Student: The target is an XRE family transcriptional regulator from Campylobacterales: MNKKINNLSTDELYILIGKNVARLRSEANLSQLELSLEMGNKSPSLVSAAELYANKRKFNIAQLHKIAKILDIDISEFFKEL

The starting antibody Fv, numbered sequentially along each chain, is: VH: QVQLQQSGAELVRPGTSVKISCKASGYDFTKLVIGWVKQRPGHGLEWIGDIAAKAGYANYNEKFKGKATLTADTSSSTAYMQLSSLTSEDSAVYFCATNDQLEYYWGQGTTLTVSS VL: DIQMTQSSSSFSVSLGDRTTITCKASEDIDDSLAWFQQKPGNAPRLLISGASSLETGVPSRFSGSGSGKDYTLSITSLQTEDVATYYCQQTYGDTFTFGGGTKLEIK

In silico complex, binder last:
């Protein structure tokens, strides 16, 4: 159990999740647009904003589940400390 | 912390174009998404669009497609909004806004007056 | 586009009172709702994100609630510095539409 993640504020947790999505997407050699299209989106706007937590945009649980399937990883990977 | 400094007030003629700047400091500009907002009296706040500074991807409110063009220059840490084919309906205060992942920041606003 | 409706354009309220401001979305926005405060001549200030998360430095007399399509901003023990216009904004869709705003005035 990683106790440090439980001490993060909600904002800090969404920032961590966004950083992990960006890292894991890059490791899979996908651009933000390519991931967005795989998710069924028409533009990269969600992925680009949520990876940065720009304007408080975040990935919800359904979106994280979809991304985990696309990247063929466990959803828990988005919560790992960096 | 991010500071956003916008260019000064503009007085322009109908049918022309104007380019408003938003210079960011205090954070890595390449990690910012810069949003733009229009405010006319009686119309409240309207989201125009935003731009990812590093990638240059812009996303627009459909109402402003063809009116607004968003760009970013990473070498100067400055985002730009160009407004074209100006009419009196474009007279407003325009804001840029962003966050540094913890806090949300606004520019001071740029007043645009379109007069014949 | 998701429409955001603030049905009251203005309120006159007394100091110390509790006030609520409502915001209705045209579709379920999954708590992707922000509240902004704006005083004349100033840029807006973010008060609440995610429908209920109070931003750093915002007094605890402000709170947000709601879900689905219906959201509220509450101000308890109203102070003179709370005289402002309040906007909701959805950040769920591809566009980030604002409500029309609600102006609070002191009686």
């Amino acid at each position: 159990m990683n106790k440090k993640i439980n001490n993060l504020s909600t904002d800090e947790l969404y920032i961590l999740i966004g950083k992990n999505v960006a890292r894991l997407r890059s490791e899979a050699n996908l651009s933000q647009l390519e991931l967005s299209l795989e998710m069924g989106n028409k533009s990269p706007s969600l992925v680009s904003a949520a990876e940065l937590y720009a304007n408080k945009r975040k990935f919800n649980i359904a979106q994280l589940h979809k991304i985990a399937k696309i990247l063929d990883i466990d959803i828990s990977e988005f919560f790992k400390e960096l | 912390q991010v500071q956003l400094q916008q260019s000064g007030a503009e007085l322009v003629r109908p049918g022309t174009s104007v380019k408003i700047s938003c210079k960011a400091s205090g954070y890595d500009f390449t990690k910012l998404v810069i949003g733009w907002v229009k405010q006319r009296p009686g119309h409240g706040l309207e989201w125009i669009g935003d731009i990812a500074a590093k990638a240059g991807y812009a996303n627009y409110n459909e109402k402003f497609k063809g009116k607004a063009t968003l760009t970013a220059d990473t070498s100067s840490s400055t985002a730009y909004m160009q407004l074209s084919s100006l009419t009196s309906e474009d007279s407003a205060v325009y804001f840029c806004a962003t966050n540094d992942q913890l806090e949300y920041y606004w520019g001071q606003g740029t007043t645009l007056t379109v007069s014949s | 586009d998701i429409q955001m409706t603030q049905s009251s354009s203005s309120f006159s309220v007394s100091l110390g009172d509790r006030t609520t401001i409502t915001c209705k979305a045209s579709e379920d926005i999954d708590d992707s709702l922000a509240w902004f405060q704006q005083k004349p001549g100033n840029a807006p200030r973010l008060l609440i994100s995610g429908a209920s998360s109070l931003e750093t430095g915002v007094p605890s007399r402000f709170s947000g609630s709601g879900s689905g399509k219906d959201y509220t901003l509450s101000i308890t023990s109203l102070q003179t510095e709370d005289v402002a216009t309040y906007y909701c904004q959805q950040t769920y869709g591809d566009t980030f539409t604002f409500g029309g705003g609600t102006k609070l005035e002191i009686k």

Tutor: Every structure and binding outcome discussed here is a computer prediction, not a measurement.

Student: The first candidate changes VH Leu102 to Asp, VL Thr91 to Ser and VL Gly93 to Arg. How does it fare?

Tutor: It ranks lower than the starting design, which remains the reference, meaning the best so far. Neither is placed reliably on the target, so contacts cannot explain the difference.

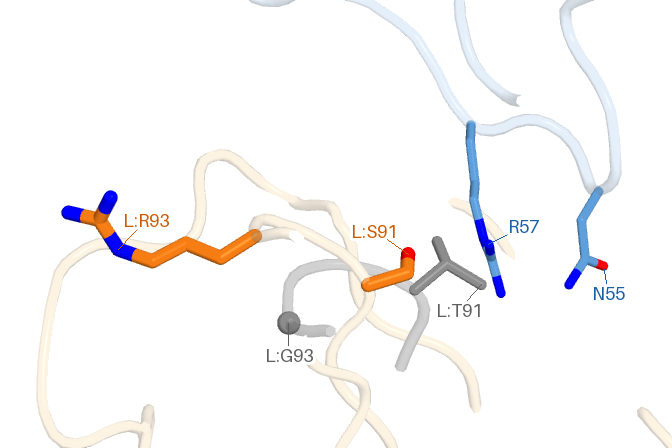
VL Thr91 to Ser and Gly93 to Arg near target Asn55 and Arg57, with old side chains gray, new ones orange and target residues blue. Here and below, any dashes link polar atoms that lie close in one sampled model; the text counts only contacts that most of the models share.

Student: What about VH Ala52 to Asn with VL Phe96 to Tyr?

Tutor: The pair ranks higher and becomes the reference. A defined binding position emerges, with VL Tyr96 against target Asn55 and VH Asn52 grazing target Ser48 and Leu52. Both changes add polar groups that may suit this partly polar surface, but their contributions cannot be separated.

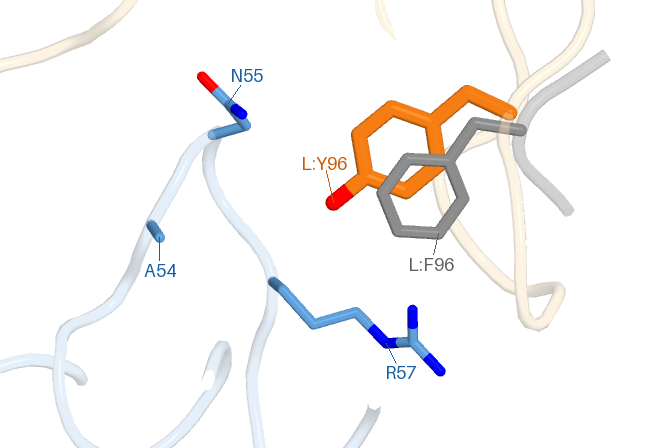
VL Phe96 to Tyr beside target Ala54, Asn55 and Arg57.

Student: And VH Val33 to Tyr with VH Tyr104 to Asn?

Tutor: Predicted affinity falls sharply, so neither is kept. In the reference, VH Val33 rests on target Ala54 and VH Tyr104 on target Asn55, whereas the candidate has no dependable placement. Crowding at the first site or lost aromatic packing at the second could be responsible.

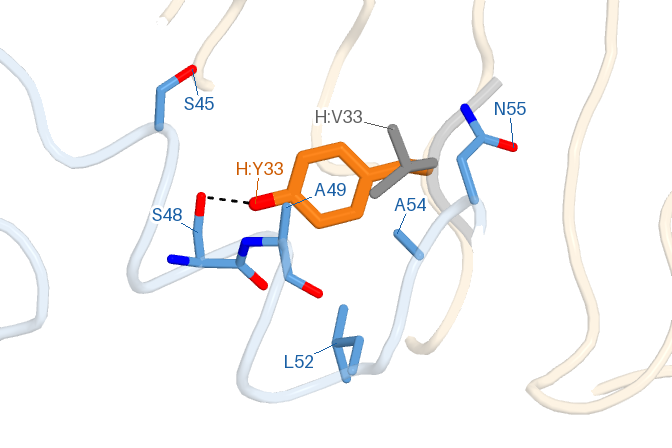
VH Val33 to Tyr among target Ala49, Leu52 and Ala54.

Student: Suppose we change VH Tyr57 to Glu, VH Asn99 to Ile and VL Ser49 to Tyr?

Tutor: That ranks far lower, and the binding position becomes uncertain. The reference has VH Tyr57 against target Pro44, framework VL Ser49 against target Lys56, and VH Asn99 hydrogen bonded to the target backbone at Tyr53 and Asn55. Isoleucine's side chain cannot make such bonds, though any of these changes could contribute.

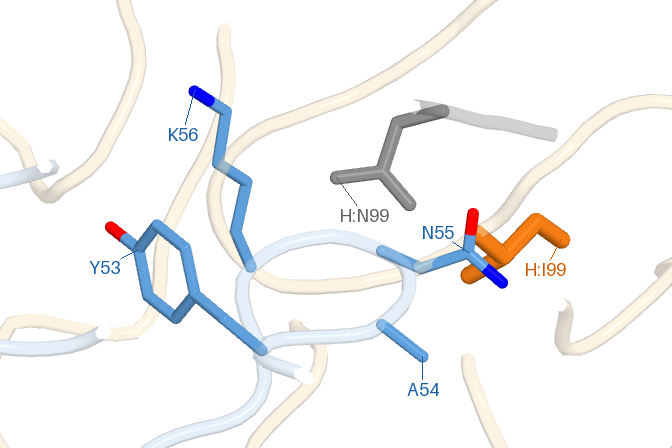
VH Asn99 to Ile, overlaid on the earlier pose, near target Tyr53, Ala54 and Asn55.

Student: How about VH Val33 to Ile, VH Tyr104 to Gly and VL Ser53 to Tyr?

Tutor: Together they are predicted to be strongly deleterious, and the reference stands. The original residues meet target Ala54, Asn55 and, faintly, Thr10, respectively. Glycine removes a ring and may loosen CDR-H3, but without a credible complex the cause stays open.

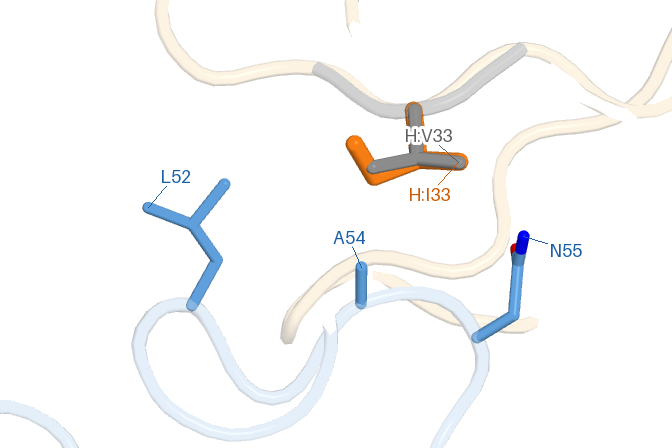
VH Val33 to Ile, overlaid on the earlier pose, near target Leu52, Ala54 and Asn55.

Student: What happens with Ala55 to Glu, Asn99 to Asp and Glu103 to Lys, all in VH?

Tutor: Predicted affinity rises, and all three carry forward. VH Glu55 reaches target Gln32, where alanine had no stable partner. VH Asp99 keeps the packing on target Ala54 and the backbone bond to Asn55, while VH position 103 has no lasting contact before or after. The binder also shifts: VL Ser49 hydrogen bonds to target Lys56, and VL Glu55 no longer sits close to target Asp11, which may relieve repulsion.

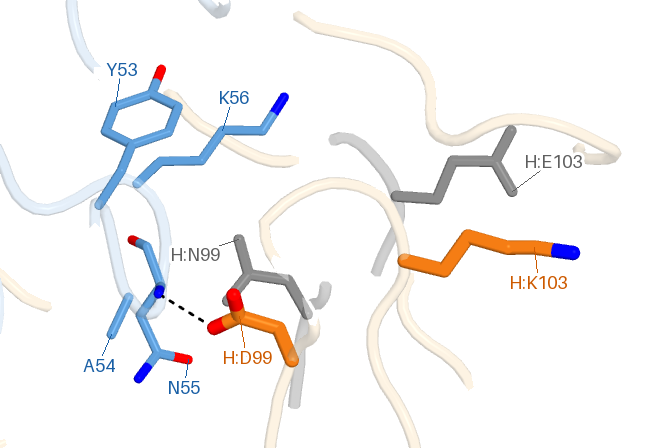
VH Asn99 to Asp and Glu103 to Lys, with target Tyr53 through Lys56.

Student: What does VL Tyr92 to Leu do alone?

Tutor: It ranks lower, so tyrosine stays. Either residue bonds through its backbone to target Arg57, and VH Tyr104 even gains packing on target Asn55. The contacts do not explain the decline.

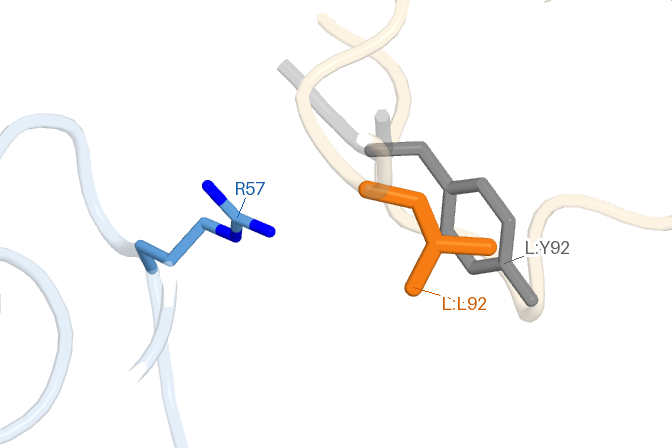
VL Tyr92 to Leu beside target Arg57.

Student: And VH Asp99 to Tyr, in CDR-H3?

Tutor: This candidate is predicted to bind more weakly and is dropped. Tyrosine lies against target Ala54 and Asn55, bonding to the backbone of Ala54 instead of Asn55. The binder shifts, gaining hydrogen bonds to target Gln32 and Ser45 but losing those from VL Ser49 to target Lys56 and VL Gly93 to target Arg57, along with VH Val33's packing. Accommodating the ring seems to cost more than it returns.

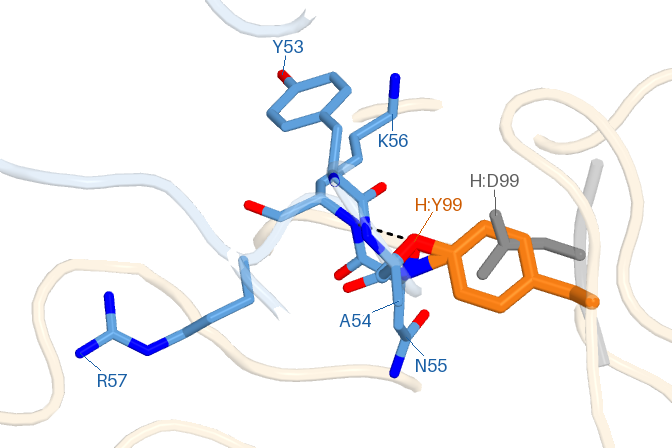
VH Asp99 to Tyr with target Tyr53 through Arg57.

Student: What if VH Val33 to Ile comes with VL Ser32 to Leu?

Tutor: That is predicted to be beneficial, giving a new reference. In CDR-H1, Ile33 trades valine's contact with target Ala54 for the helix residues Ala49 and Leu52. In CDR-L1, Leu32 lies along target Lys56 and Arg57, where serine had no consistent contact. Added nonpolar packing plausibly outweighs the lost hydrogen bond from VL Ser49 to target Lys56, though neither change is isolated.

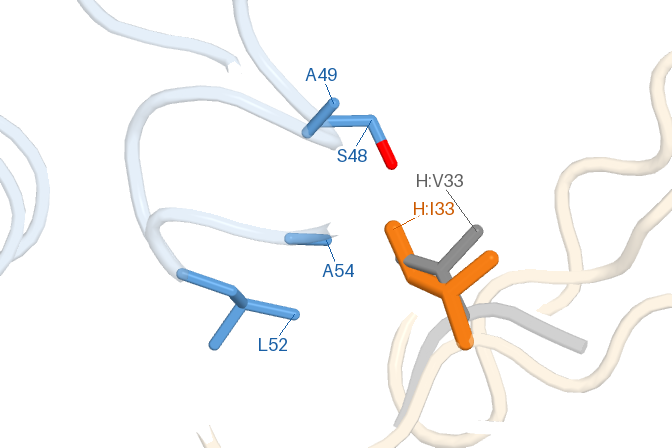
VH Val33 to Ile among target Ser48, Ala49, Leu52 and Ala54.

Student: How do VH Glu55 to Ile, VH Asp99 to Asn and VL Tyr92 to Thr compare?

Tutor: They rank far below the reference. The replaced residues engage target Gln32, Ala54, Asn55 and Arg57, and the candidate finds no convincing position. With separate patches disturbed together, no single change can be blamed.

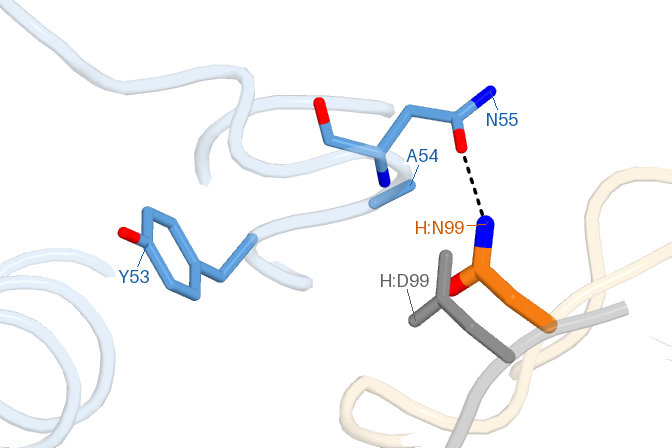
VH Asp99 to Asn near target Tyr53, Ala54 and Asn55.

Student: And VH Asp99 to Trp by itself?

Tutor: Predicted affinity falls steeply. Tryptophan lies against target Ala54 and Asn55 but lacks aspartate's bond to the Asn55 backbone, and VL Thr91 loses its packing there, although VH Tyr104 gains some. Bulk appears a poor substitute for that hydrogen bond.

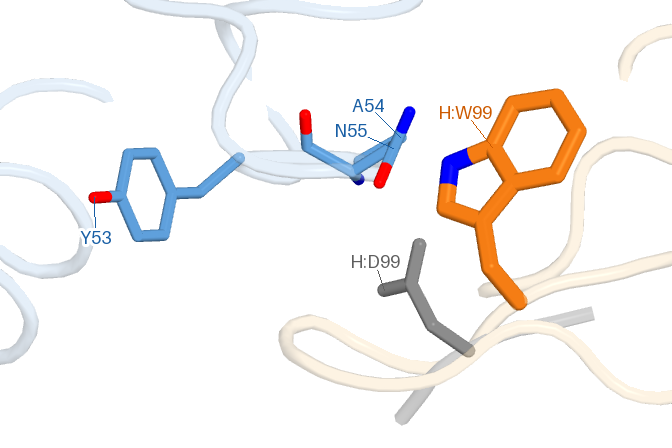
VH Asp99 to Trp near target Tyr53, Ala54 and Asn55.

Student: What about something smaller, VH Asp99 to Ser?

Tutor: It also ranks far lower, so aspartate stays. Serine only brushes target Ala54 and Asn55, and a new salt bridge from VH Glu55 to target Arg25 does not compensate. Serine is probably too short to reach the backbone as aspartate does.

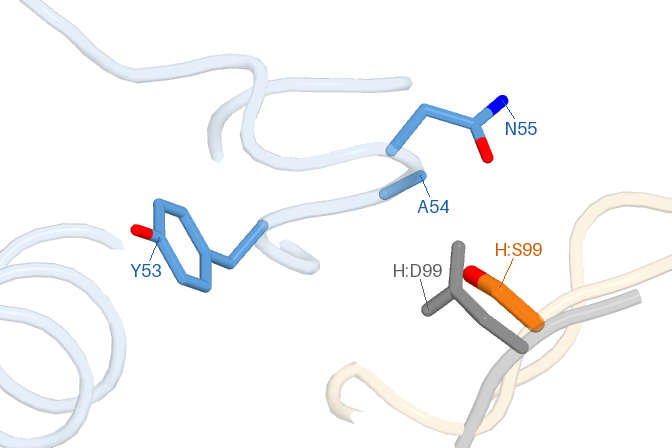
VH Asp99 to Ser near target Tyr53, Ala54 and Asn55.

Student: In CDR-H2, what follows from VH Asn52 to Tyr?

Tutor: The candidate is predicted to bind much more weakly and is set aside. Asparagine hydrogen bonds to target Ser48, whereas tyrosine meets target Pro44 in a different binding arrangement. The ring may not fit where the compact amide sits.

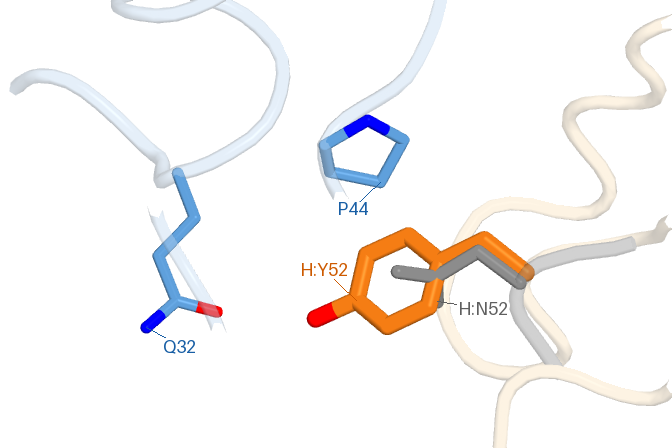
VH Asn52 to Tyr near target Gln32 and Pro44, with the old binder overlaid on the new pose.

Student: And VL Tyr96 to Lys?

Tutor: That is predicted to be about neutral, and the reference keeps tyrosine. Tyrosine only skims target Ala49, Asn55 and Arg57 here, and lysine only skims target Ser45, so little seems to be lost or gained.

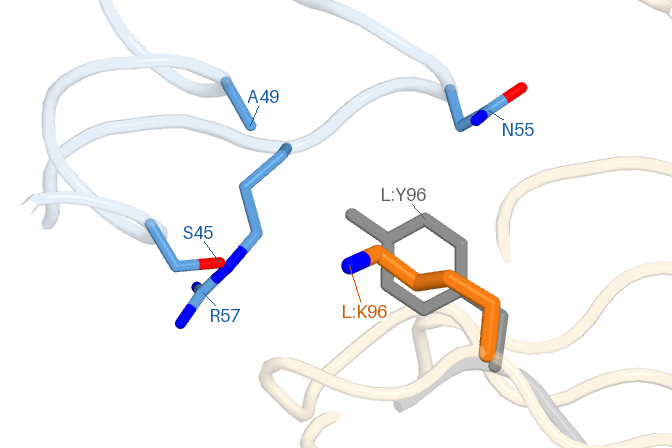
VL Tyr96 to Lys with target Ser45, Ala49, Asn55 and Arg57.

Student: What about VH Asn59 to Gln, VL Gly93 to Asp and VL Asp94 to Thr?

Tutor: The set ranks far lower and is discarded. VH Gln59 turns a faint contact with target Ser45 into a hydrogen bond. However, VL Gly93's backbone bond to target Arg57 and VL Asp94's packing on target Ser45 give way to glancing contacts with Arg57. The shifted binder also loses packing on target Ala54 and Lys56, so the losses apparently dominate.

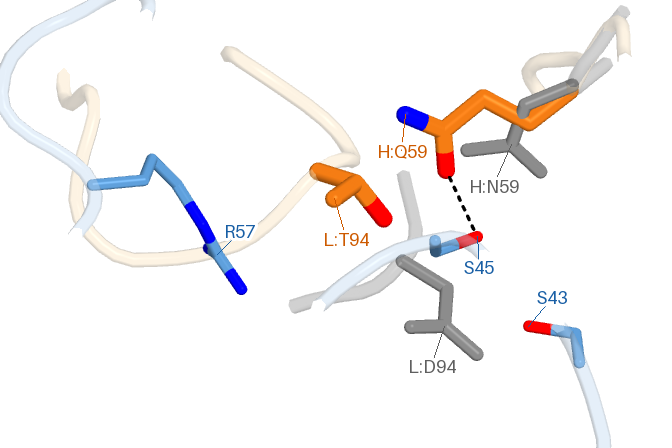
VL Asp94 to Thr and VH Asn59 to Gln near target Ser43, Ser45 and Arg57.

Student: And VL Gly93 to Ser alone?

Tutor: It is predicted to bind more tightly and becomes the reference. Serine itself hardly contacts target Arg57, giving up glycine's backbone bond, and VH Asp99 loses its packing on target Ala54. But VL Asp94 gains a salt bridge to target Arg57 and a hydrogen bond to target Ser45, while VL Tyr96 settles against target Asn55. Being less flexible than glycine, serine may favor a CDR-L3 shape that positions its neighbors better.

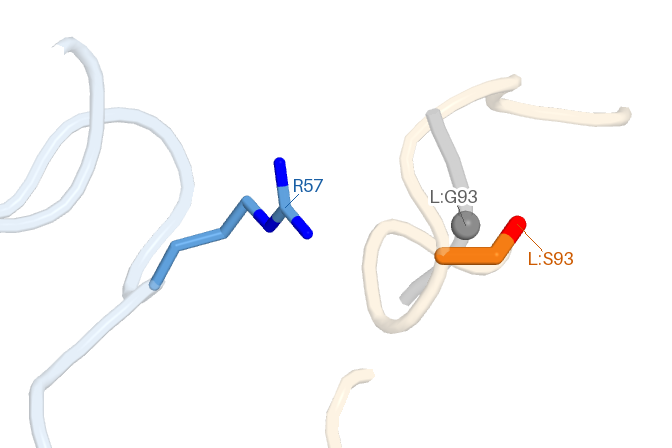
VL Gly93 to Ser beside target Arg57.

Student: How do VH Asp99 to Asn, VH Gln101 to Glu and VL Tyr96 to Leu fare?

Tutor: They are predicted to be strongly deleterious, and none is kept. VH Glu101 still rests on target Ile15 and gains a salt bridge to target Lys19, but the bonds from VH positions 99 and 101 to the target backbone at Asn55 and Leu52 disappear. VL Leu96 scarcely reaches target Asn55. The new charge pair seemingly cannot replace those bonds and the ring's packing.

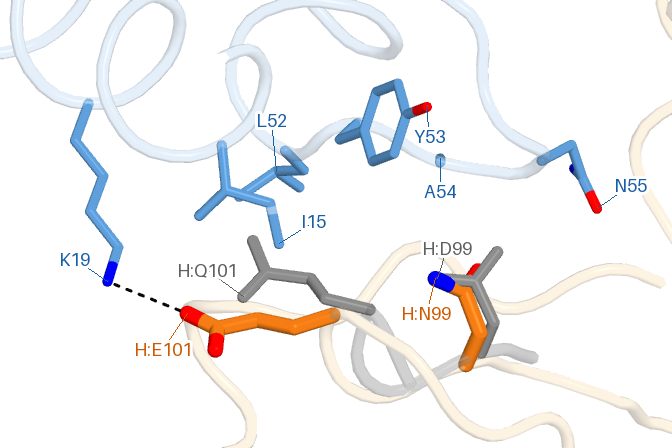
VH Gln101 to Glu and Asp99 to Asn with target Ile15, Lys19, Leu52 and Asn55.

Student: What does VL Leu32 to Lys do?

Tutor: Predicted affinity falls greatly, so leucine stays. Leucine lies against target Lys56, while the lysine candidate has no reliable placement. A positive charge facing target Lys56, Arg57 and Lys58 is probably repelled.

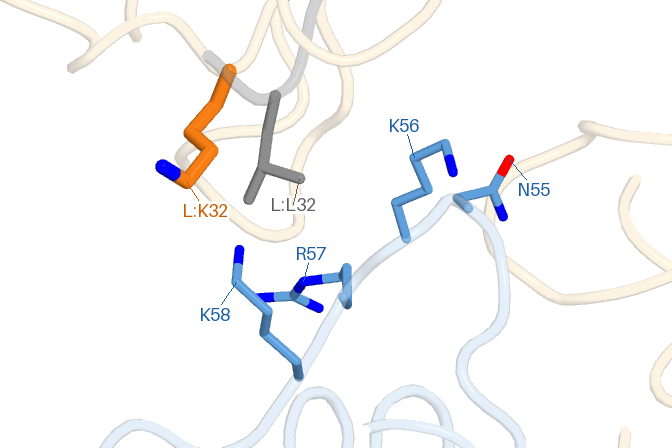
VL Leu32 to Lys, overlaid on the earlier pose, near target Lys56, Arg57 and Lys58.

Student: Which design is best overall?

Tutor: The one that adds VL Gly93 to Ser: VH: QVQLQQSGAELVRPGTSVKISCKASGYDFTKLIIGWVKQRPGHGLEWIGDINAKEGYANYNEKFKGKATLTADTSSSTAYMQLSSLTSEDSAVYFCATDDQLKYYWGQGTTLTVSS VL: DIQMTQSSSSFSVSLGDRTTITCKASEDIDDLLAWFQQKPGNAPRLLISGASSLETGVPSRFSGSGSGKDYTLSITSLQTEDVATYYCQQTYSDTYTFGGGTKLEIK

It ranks far above the start and has a confidently predicted interface. It carries VH Ile33, Asn52, Glu55, Asp99 and Lys103, with VL Leu32, Ser93 and Tyr96.

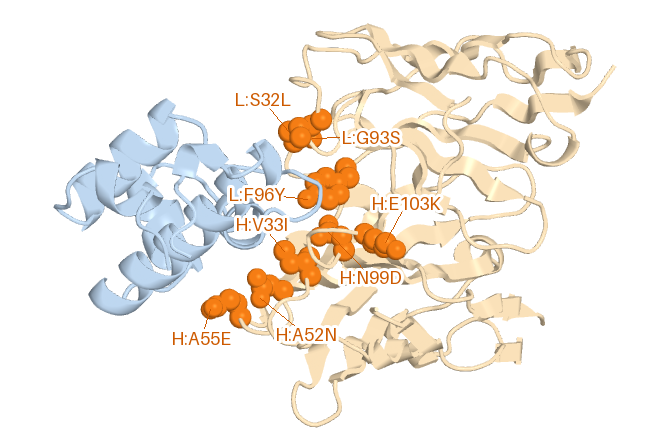
The final complex, with the target pale blue, the binder pale orange and side chains that differ from the start as orange spheres.

Student: So what does this target want from a binder?

Tutor: The predictions favor hydrogen bonds to the target backbone around Leu52 and Asn55, supplied by VH Asp99, VH Gln101 and VL Thr91. Along the target helix, they favor aliphatic VH Ile33 against Ala49 and Leu52, and compact, polar VH Asn52 at Ser48. VH Glu55 and Tyr57 extend the interface to target Gln32 and Pro44. At the target's basic loop, they favor nonpolar VL Leu32 on Lys56 and acidic VL Asp94 on Arg57, supported by VL Tyr92 and Ser93. VL Tyr96 packs there too, though it tolerates lysine while VL position 93 is glycine.

They disfavor lysine at VL position 32, a large ring at VH position 52, and either aromatic bulk or a short serine at VH position 99. They also argue against trading hydrogen bonds to the target backbone for a new salt bridge elsewhere.